The binder covered a surface of an HNH endonuclease family protein from Paracoccaceae that ran from a proline-rich loop near the N-terminus to a largely hydrophobic patch between helices. All structures and effects described here came from computation, not measurement.

Target sequence: MGLHPTQEWEPPADPERFTWAANGCRVLHGRWFDPYTNRIYTEARDLDIDHLVPLAYAWSRGAADWSAEKRTAFANDPANLFAVQASANRQKGAAGPVEWMPPHEGFHCQYLLRFVRIAKSYGLTIPSSEMKVIDIMMQNNCGD

Starting binder sequence: MSEFDRLAKRFVELFVKLKKEGRLTERAIDWYEEAVAYYLFTGSSEGFRGLTEEELRELVESRERVYNQ

Backbone model:
Amino acid sequence: MGLHPTQEWEPPADPERFTWAANGCRVLHGRWFDPYTNRIYTEARDLDIDHLVPLAYAWSRGAADWSAEKRTAFANDPANLFAVQASANRQKGAAGPVEWMPPHEGFHCQYLLRFVRIAKSYGLTIPSSEMKVIDIMMQNNCGD
Amino acid sequence: MSEFDRLAKRFVELFVKLKKEGRLTERAIDWYEEAVAYYLFTGSSEGFRGLTEEELRELVESRERVYNQ
Repeated sequence: MGLHPTQEWEPPADPERFTWAANGCRVLHGRWFDPYTNRIYTEARDLDIDHLVPLAYAWSRGAADWSAEKRTAFANDPANLFAVQASANRQKGAAGPVEWMPPHEGFHCQYLLRFVRIAKSYGLTIPSSEMKVIDIMMQNNCGD
Repeated sequence: MSEFDRLAKRFVELFVKLKKEGRLTERAIDWYEEAVAYYLFTGSSEGFRGLTEEELRELVESRERVYNQ
């Protein structure tokens, strides 16, 4: 049965929501505003901590060559950290803005501006083809 | 080093190897890539704390069984 061709790895059939705490304490209830969905959540299990510029996105665009100190600073930078609805965060994964945008359109301008600002401030390489699309998206979302 | 931390390190090693070999599903990447990336960025298993030690052990052991065949 398990002697057939090499099997691709895949998560369990009943996926688990992943959450993590920055300080090792677990908070079960509270009030969190999620700009990705424009909603307030009161149960910690509904939320994940998201890196607005994902870590895996950054890894392939320069972060693999950074010092350990710079990588840690990026991974824990509060400007890049949001408590957001777990299902939206799971759909985002490590995608940049060309592949995924938050469901609340009212946040799109801020999401794009923050993404570019954080990426530039850490010296990440955004390919020119991707940056051209992001520029158009900012014109469309940030113009009044 | 706790057992949870050893399992997380092993999972990261397997994940990275399997991804390089093109042997991860898109779902596996979507679910675990950021936790793996957090480990690579910081050395911390905190990205896996949504799992119990037993759940993490099963993830590692199920993949090791396939890999070792």

The binder's second helix made most of the initial contacts, reaching from Trp9 and Pro11 in the target's loop to Leu55, Trp59 and Ala75 in its helical patch.

## Design 1: positions 37 and 40

A37Y and L40A changed the second helix, where Ala37 had touched the target's Leu55 and Ala56, and Leu40 its Trp59. The pair left the binder stronger in the prediction and was carried forward. Tyr37 kept alanine's contacts and also reached Trp59, which Ala40 still touched. The ring probably covered more hydrophobic surface, perhaps with room made by the smaller neighbor, although the substitutions were not tested separately.

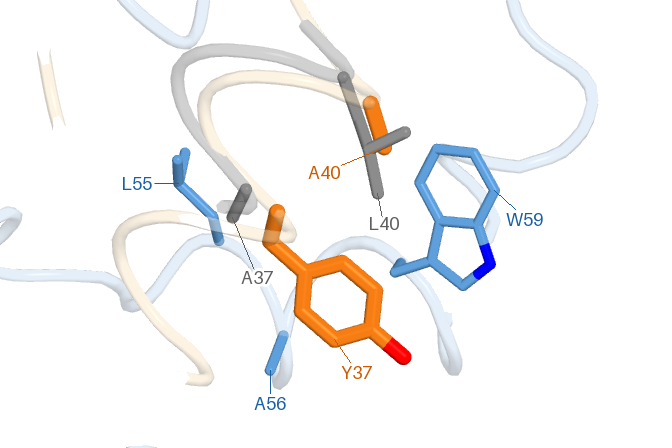
A37Y and L40A beside the target's Leu55, Ala56 and Trp59, with old side chains gray, new ones orange and target residues blue. The close-ups each come from a single predicted structure, whose polar contacts are dashed; the text follows the consensus of the predictions, so the two can differ.

## Design 2: positions 16 and 31

V16W replaced a first-helix valine with no steady target contact, and W31Y a tryptophan then resting on the target's Pro11. The predicted binding outlook was positive, and this became the best design so far. The binder shifted, with Trp16 meeting the target's Trp59 and Tyr31 lying against its Glu10, Pro11 and Arg90. Either the added aromatic packing or a better fit at position 31 could have helped.

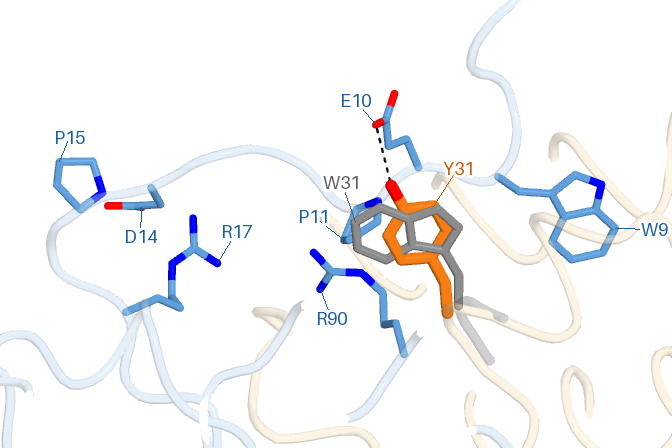
W31Y near the target's Glu10, Pro11, Pro15 and Arg90.

## Design 3: positions 46 and 49

E46W and R49V altered binder loop residues that had no lasting contact with the target. In the best design so far, they seemed unfavorable to predicted binding and were dropped. Trp46 found no partner, and Val49 only grazed the target's Arg26. The contacts did not explain the decline, though hydrophobic side chains generally offer little unless buried.

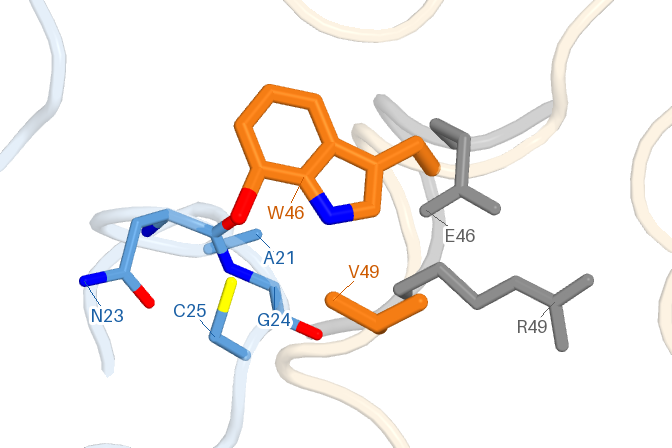
E46W and R49V with the target's Ala21, Asn23, Gly24 and Cys25.

## Design 4: positions 33 and 34

E33I and E34G removed neighboring glutamates: Glu33 had packed against the target's Ala56, and Glu34 had hydrogen-bonded to its His51. Against the best design so far, the variant lost heavily on predicted affinity. Ile33 and Gly34 barely reached the target, and the His51 bond disappeared. Glycine may also have loosened the helix by making its backbone more flexible.

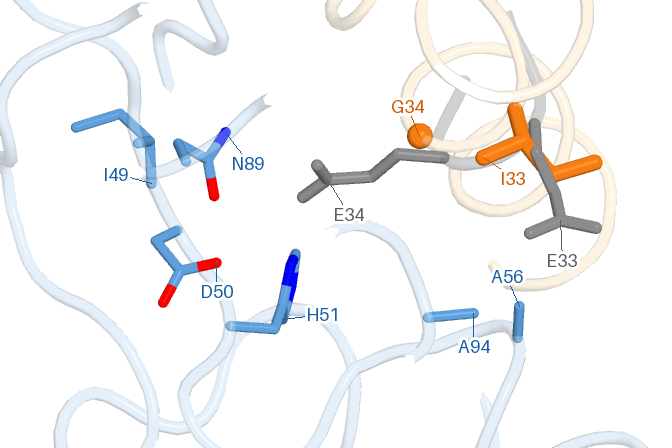
E34G and E33I near the target's Asp50, His51, Ala56 and Asn89.

## Design 5: positions 33 and 34

E33N with E34G replaced the same glutamates, the partners of the target's Ala56 and His51. The complex was expected to form less readily. The binder moved, Asn33 only brushed Ala56, and Gly34 had no steady contact. The shared glycine was a plausible cause of both setbacks, but position 33 changed each time too.

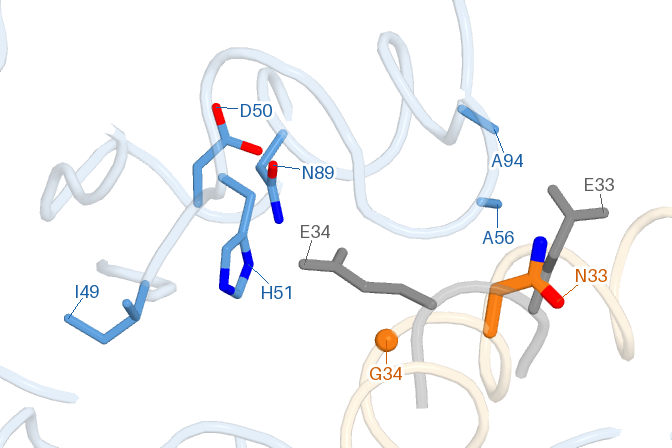
E34G and E33N near the target's Asp50, His51, Ala56 and Asn89.

## Design 6: positions 27 and 49

R27N replaced the binder's salt-bridge partner for the target's Glu10, while R49E reversed a charge with no steady target contact. The modelled binder was left weaker. Asn27 hydrogen-bonded to the target's Glu8 and the backbone of Trp9, but the binder's Tyr32 lost its own bond to that backbone. The new bonds may not have repaid the loss of a positive charge beside this acidic loop.

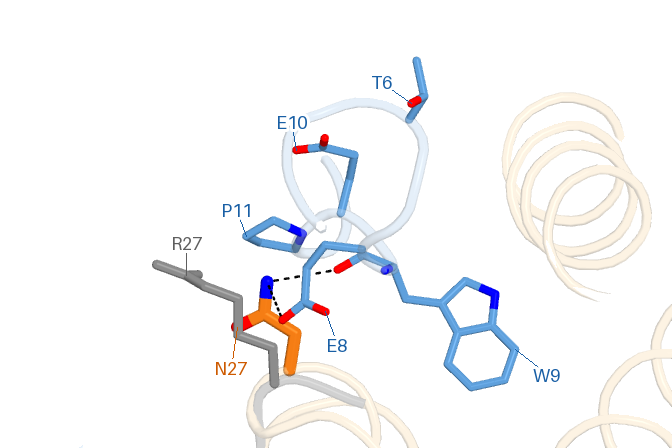
R27N beside the target's Glu8, Trp9, Glu10 and Pro11.

## Design 7: positions 31 and 33

Y31F removed the hydroxyl from a ring touching the target's Glu10, Pro11 and Arg90, and E33D shortened the side chain on its Ala56. The computed outlook for binding was negative. Phe31 settled among the target's Pro11, Pro12, Pro15 and Phe18, while Asp33 scarcely touched Ala56. Without its hydroxyl, the ring apparently preferred greasier surroundings and gave up its polar neighbors.

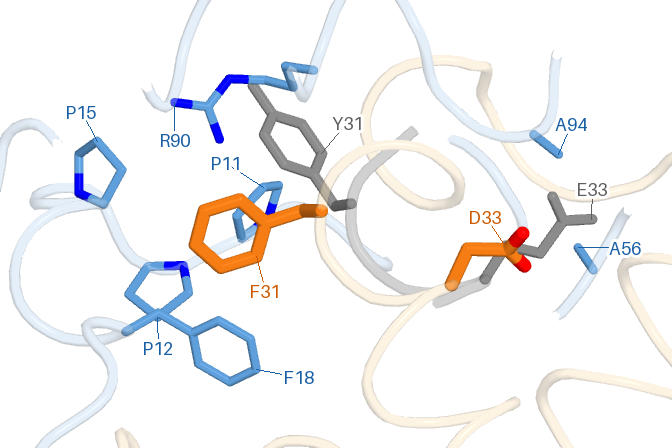
Y31F and E33D with the target's Pro11, Pro12, Pro15, Phe18 and Ala56.

## Design 8: positions 41 and 59

F41K replaced a ring nestled among the target's Leu55, Trp59, Ala63, Arg71, Phe74 and Ala75. L59P replaced a third-helix leucine touching the target's Trp9. The pair appeared highly unfavorable to predicted binding. No reliable binding arrangement emerged, and either substitution could have been responsible: lysine brings charge to a hydrophobic pocket, and proline interrupts a helix's backbone hydrogen bonds.

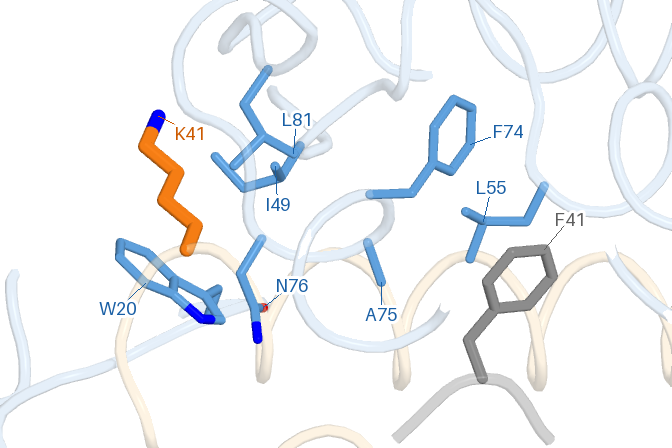
F41K, with the variant laid onto the earlier design's pose, near the target's Leu55, Phe74, Ala75 and Asn76.

## Design 9: positions 62 and 63

S62A and R63L changed the third helix, where Ser62 had grazed the target's Leu3, and Arg63 had packed on its Glu8 and Trp9 and formed a salt bridge with Glu8. The variant lost to the best design so far on modelled affinity. Leu63 kept only the Trp9 contact, and Ala62 brushed the same ring. The salt bridge vanished, but other contacts with the target's loop were both gained and lost, leaving the cause unclear.

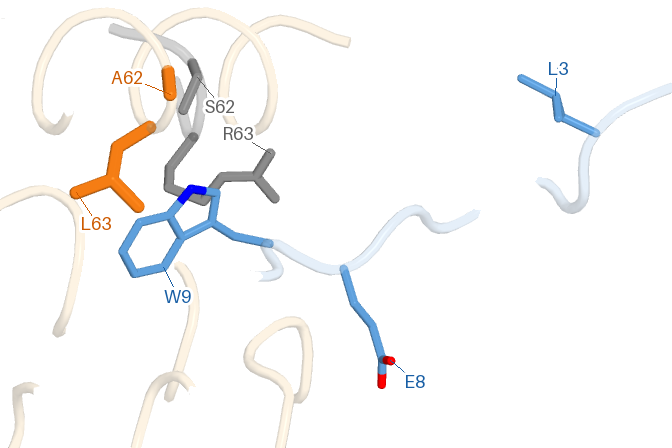
R63L and S62A beside the target's Leu3, Glu8 and Trp9.

## Design 10: positions 40 and 41

A40Q enlarged the residue on the target's Trp59, and F41V shrank the one filling the adjoining pocket. The complex was predicted to form far less readily, and the binder could not be placed with confidence. Valine is hydrophobic but probably too short for the pocket, although glutamine may also have crowded Trp59.

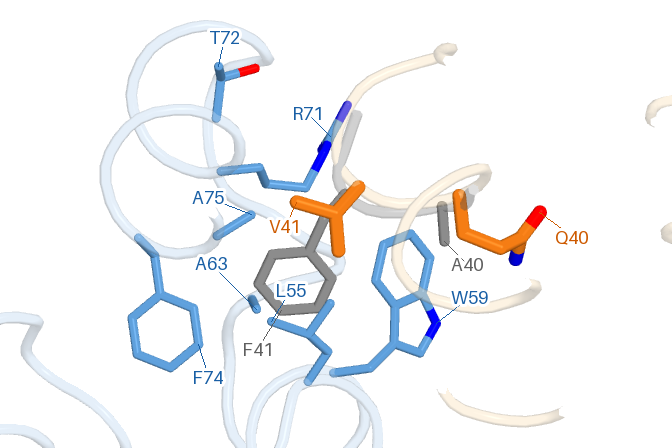
F41V and A40Q with the target's Leu55, Trp59, Ala63, Arg71, Phe74 and Ala75.

## Design 11: positions 27 and 58

R27F replaced the arginine paired with the target's Glu10, and E58Q neutralized a glutamate that skimmed its Leu3. These left a weaker binder in the prediction. Phe27 rested against Glu10 but could not form a salt bridge, and Gln58 made no steady contact. As with R27N, losing the charge pair was a likely contributor.

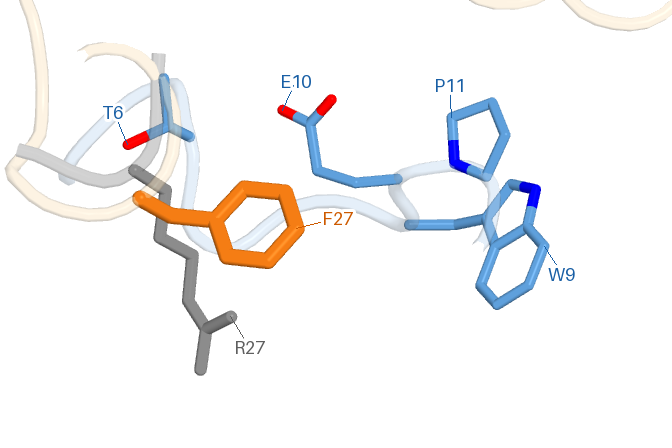
R27F near the target's Thr6, Trp9, Glu10 and Pro11.

## Design 12: positions 34 and 40

E34H changed the binder's hydrogen-bond partner for the target's His51, and A40V added bulk against its Trp59. The predicted binding outlook was negative. His34 still bonded to His51 and also touched the target's Trp20, while Val40 stayed on Trp59. However, the binder shifted and its Arg27 lost the Glu10 salt bridge, suggesting that a local fit came at a cost elsewhere.

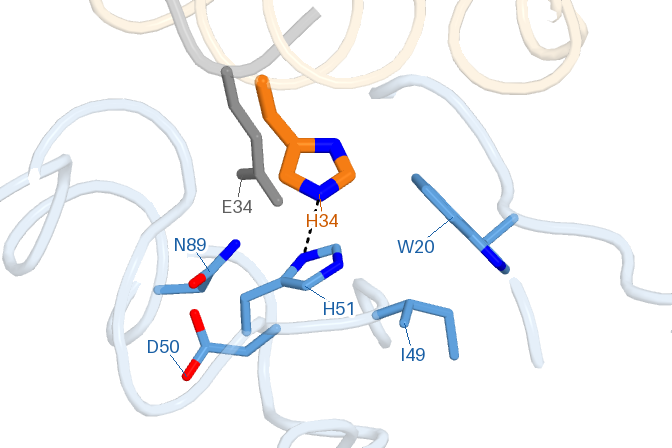
E34H among the target's Trp20, Asp50, His51 and Asn89.

## Design 13: positions 31 and 51

Y31F again altered the ring on the target's Glu10, Pro11 and Arg90, this time with L51V, in a binder loop touching the target's Pro12. The combination seemed unfavorable to computed binding. The binder shifted, Val51 met the target's Arg17 and Phe18, and Phe31 again left Glu10 and Arg90 for the prolines and Phe18. The repetition hinted that tyrosine's hydroxyl helped position the ring.

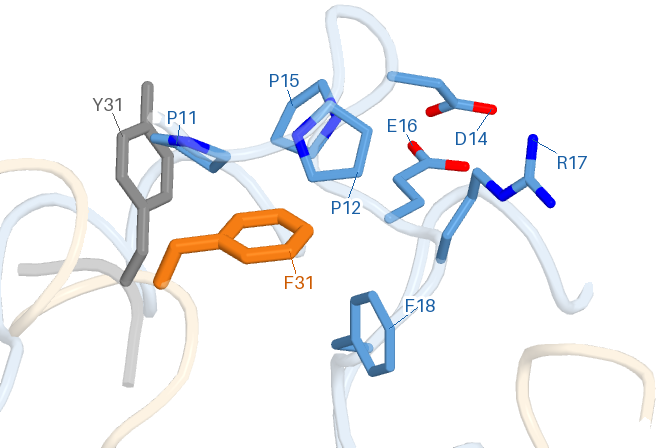
Y31F with the target's Pro11, Pro12, Pro15 and Phe18.

## Design 14: positions 25 and 38

T25V changed a binder loop residue in slight contact with the target's Trp9. Y38I replaced a tyrosine that packed on the target's Leu55, Ala75 and Asn76 and hydrogen-bonded to Asn76. Against the best design so far, the variant lost by a wide margin on predicted affinity. The binder moved, Val25 lost contact, and Ile38 touched only Leu55. Isoleucine lacks tyrosine's reach and hydroxyl, which probably mattered here.

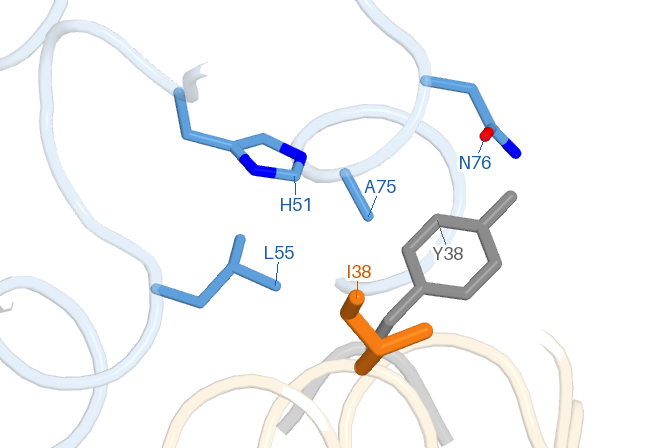
Y38I beside the target's His51, Leu55, Ala75 and Asn76.

## Design 15: positions 31 and 38

Y31M and Y38T replaced the tyrosine spanning the target's Glu10, Pro11 and Arg90 and the one bonded to its Asn76. The complex was expected to form much less readily. In a shifted arrangement, Met31 touched the target's Pro11 and Pro15, while Thr38 hardly reached Leu55. Threonine's hydroxyl was apparently too close to the backbone to stand in for tyrosine's, though Y31M may have shared the blame.

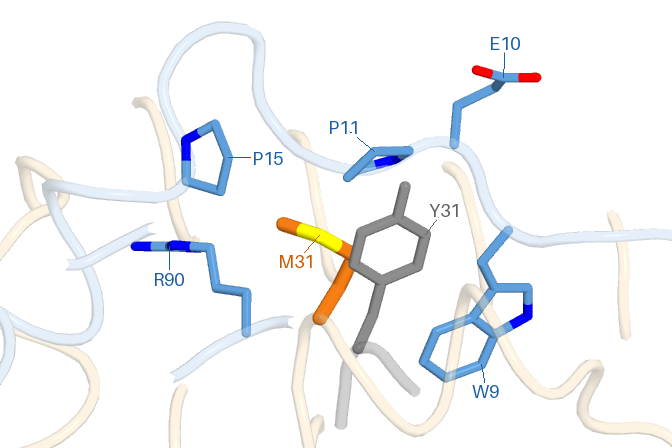
Y31M near the target's Glu10, Pro11, Pro15 and Arg90.

## Design 16: positions 12 and 63

V12F enlarged a first-helix residue with no steady target contact, and R63Q replaced the arginine that touched the target's Trp9 and formed a salt bridge with its Glu8. The pair left the binder stronger in the prediction and was kept. Phe12 still made no steady contact, and Gln63 retained only Trp9. The binder shifted, however, bringing its Phe15 onto Trp9 and its Arg23 into hydrogen bonds with the backbone of the target's Gln7 and Trp9. Phe12 may have acted through packing within the binder. Because R63L had also removed the salt bridge and recruited Arg23, neither change alone explained the gain.

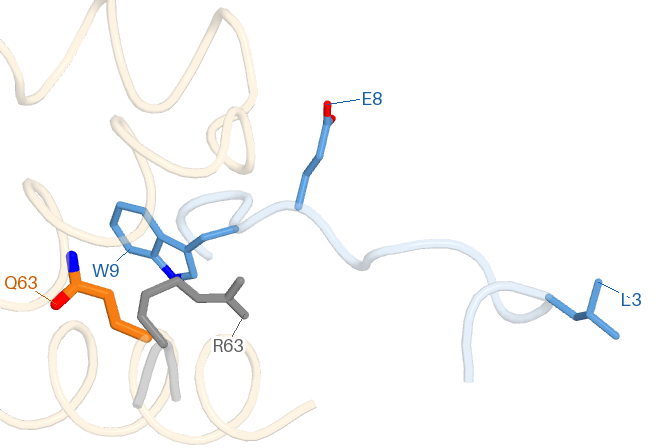
R63Q beside the target's Leu3, Glu8 and Trp9.

## What the predictions favored

Design 16 was the best overall, carrying V12F, V16W, W31Y, A37Y, L40A and R63Q. It was predicted to bind far better than the starting binder, with a confidently modelled interface.

Final binder sequence: MSEFDRLAKRFFELFWKLKKEGRLTERAIDYYEEAVYYYAFTGSSEGFRGLTEEELRELVESQERVYNQ

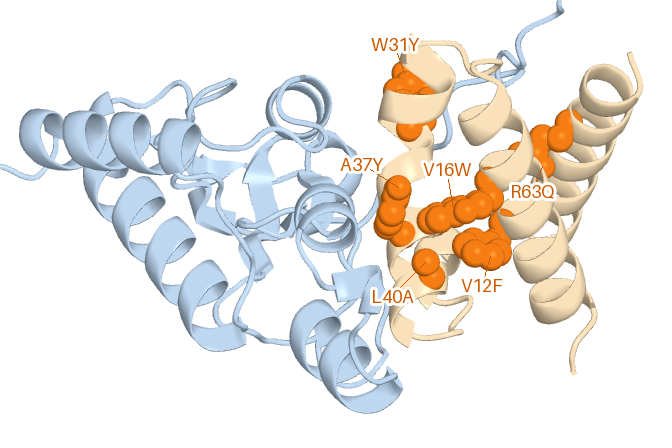
The whole final complex, with the target pale blue, the binder pale orange and side chains that differ from the start as orange spheres.

Substitutions came in pairs, so preferences at single positions remained inferences. On the target's helical patch, the predictions favored aromatic binder residues: Phe41 in the pocket, Tyr38 reaching Asn76, and Tyr37 and Trp16 against Trp59, with a small Ala40 alongside. Nearby, they favored the binder's Glu34 bonding to the target's His51.

At the target's N-terminal loop, they favored surrounding Trp9 with hydrophobic binder residues such as Phe15, Tyr32 and Leu59, bonding to the loop's backbone through Arg23 and Thr25, and pairing Arg27 with Glu10. Tyrosine suited binder position 31, by the target's Arg90, whereas position 63 did not need a charge.

The predictions argued most strongly against designs with a smaller or charged side chain at position 41, a short one at 38, or glycine or proline within the binder's helices. Adding hydrophobic residues at loop positions 46 and 49 brought no predicted benefit.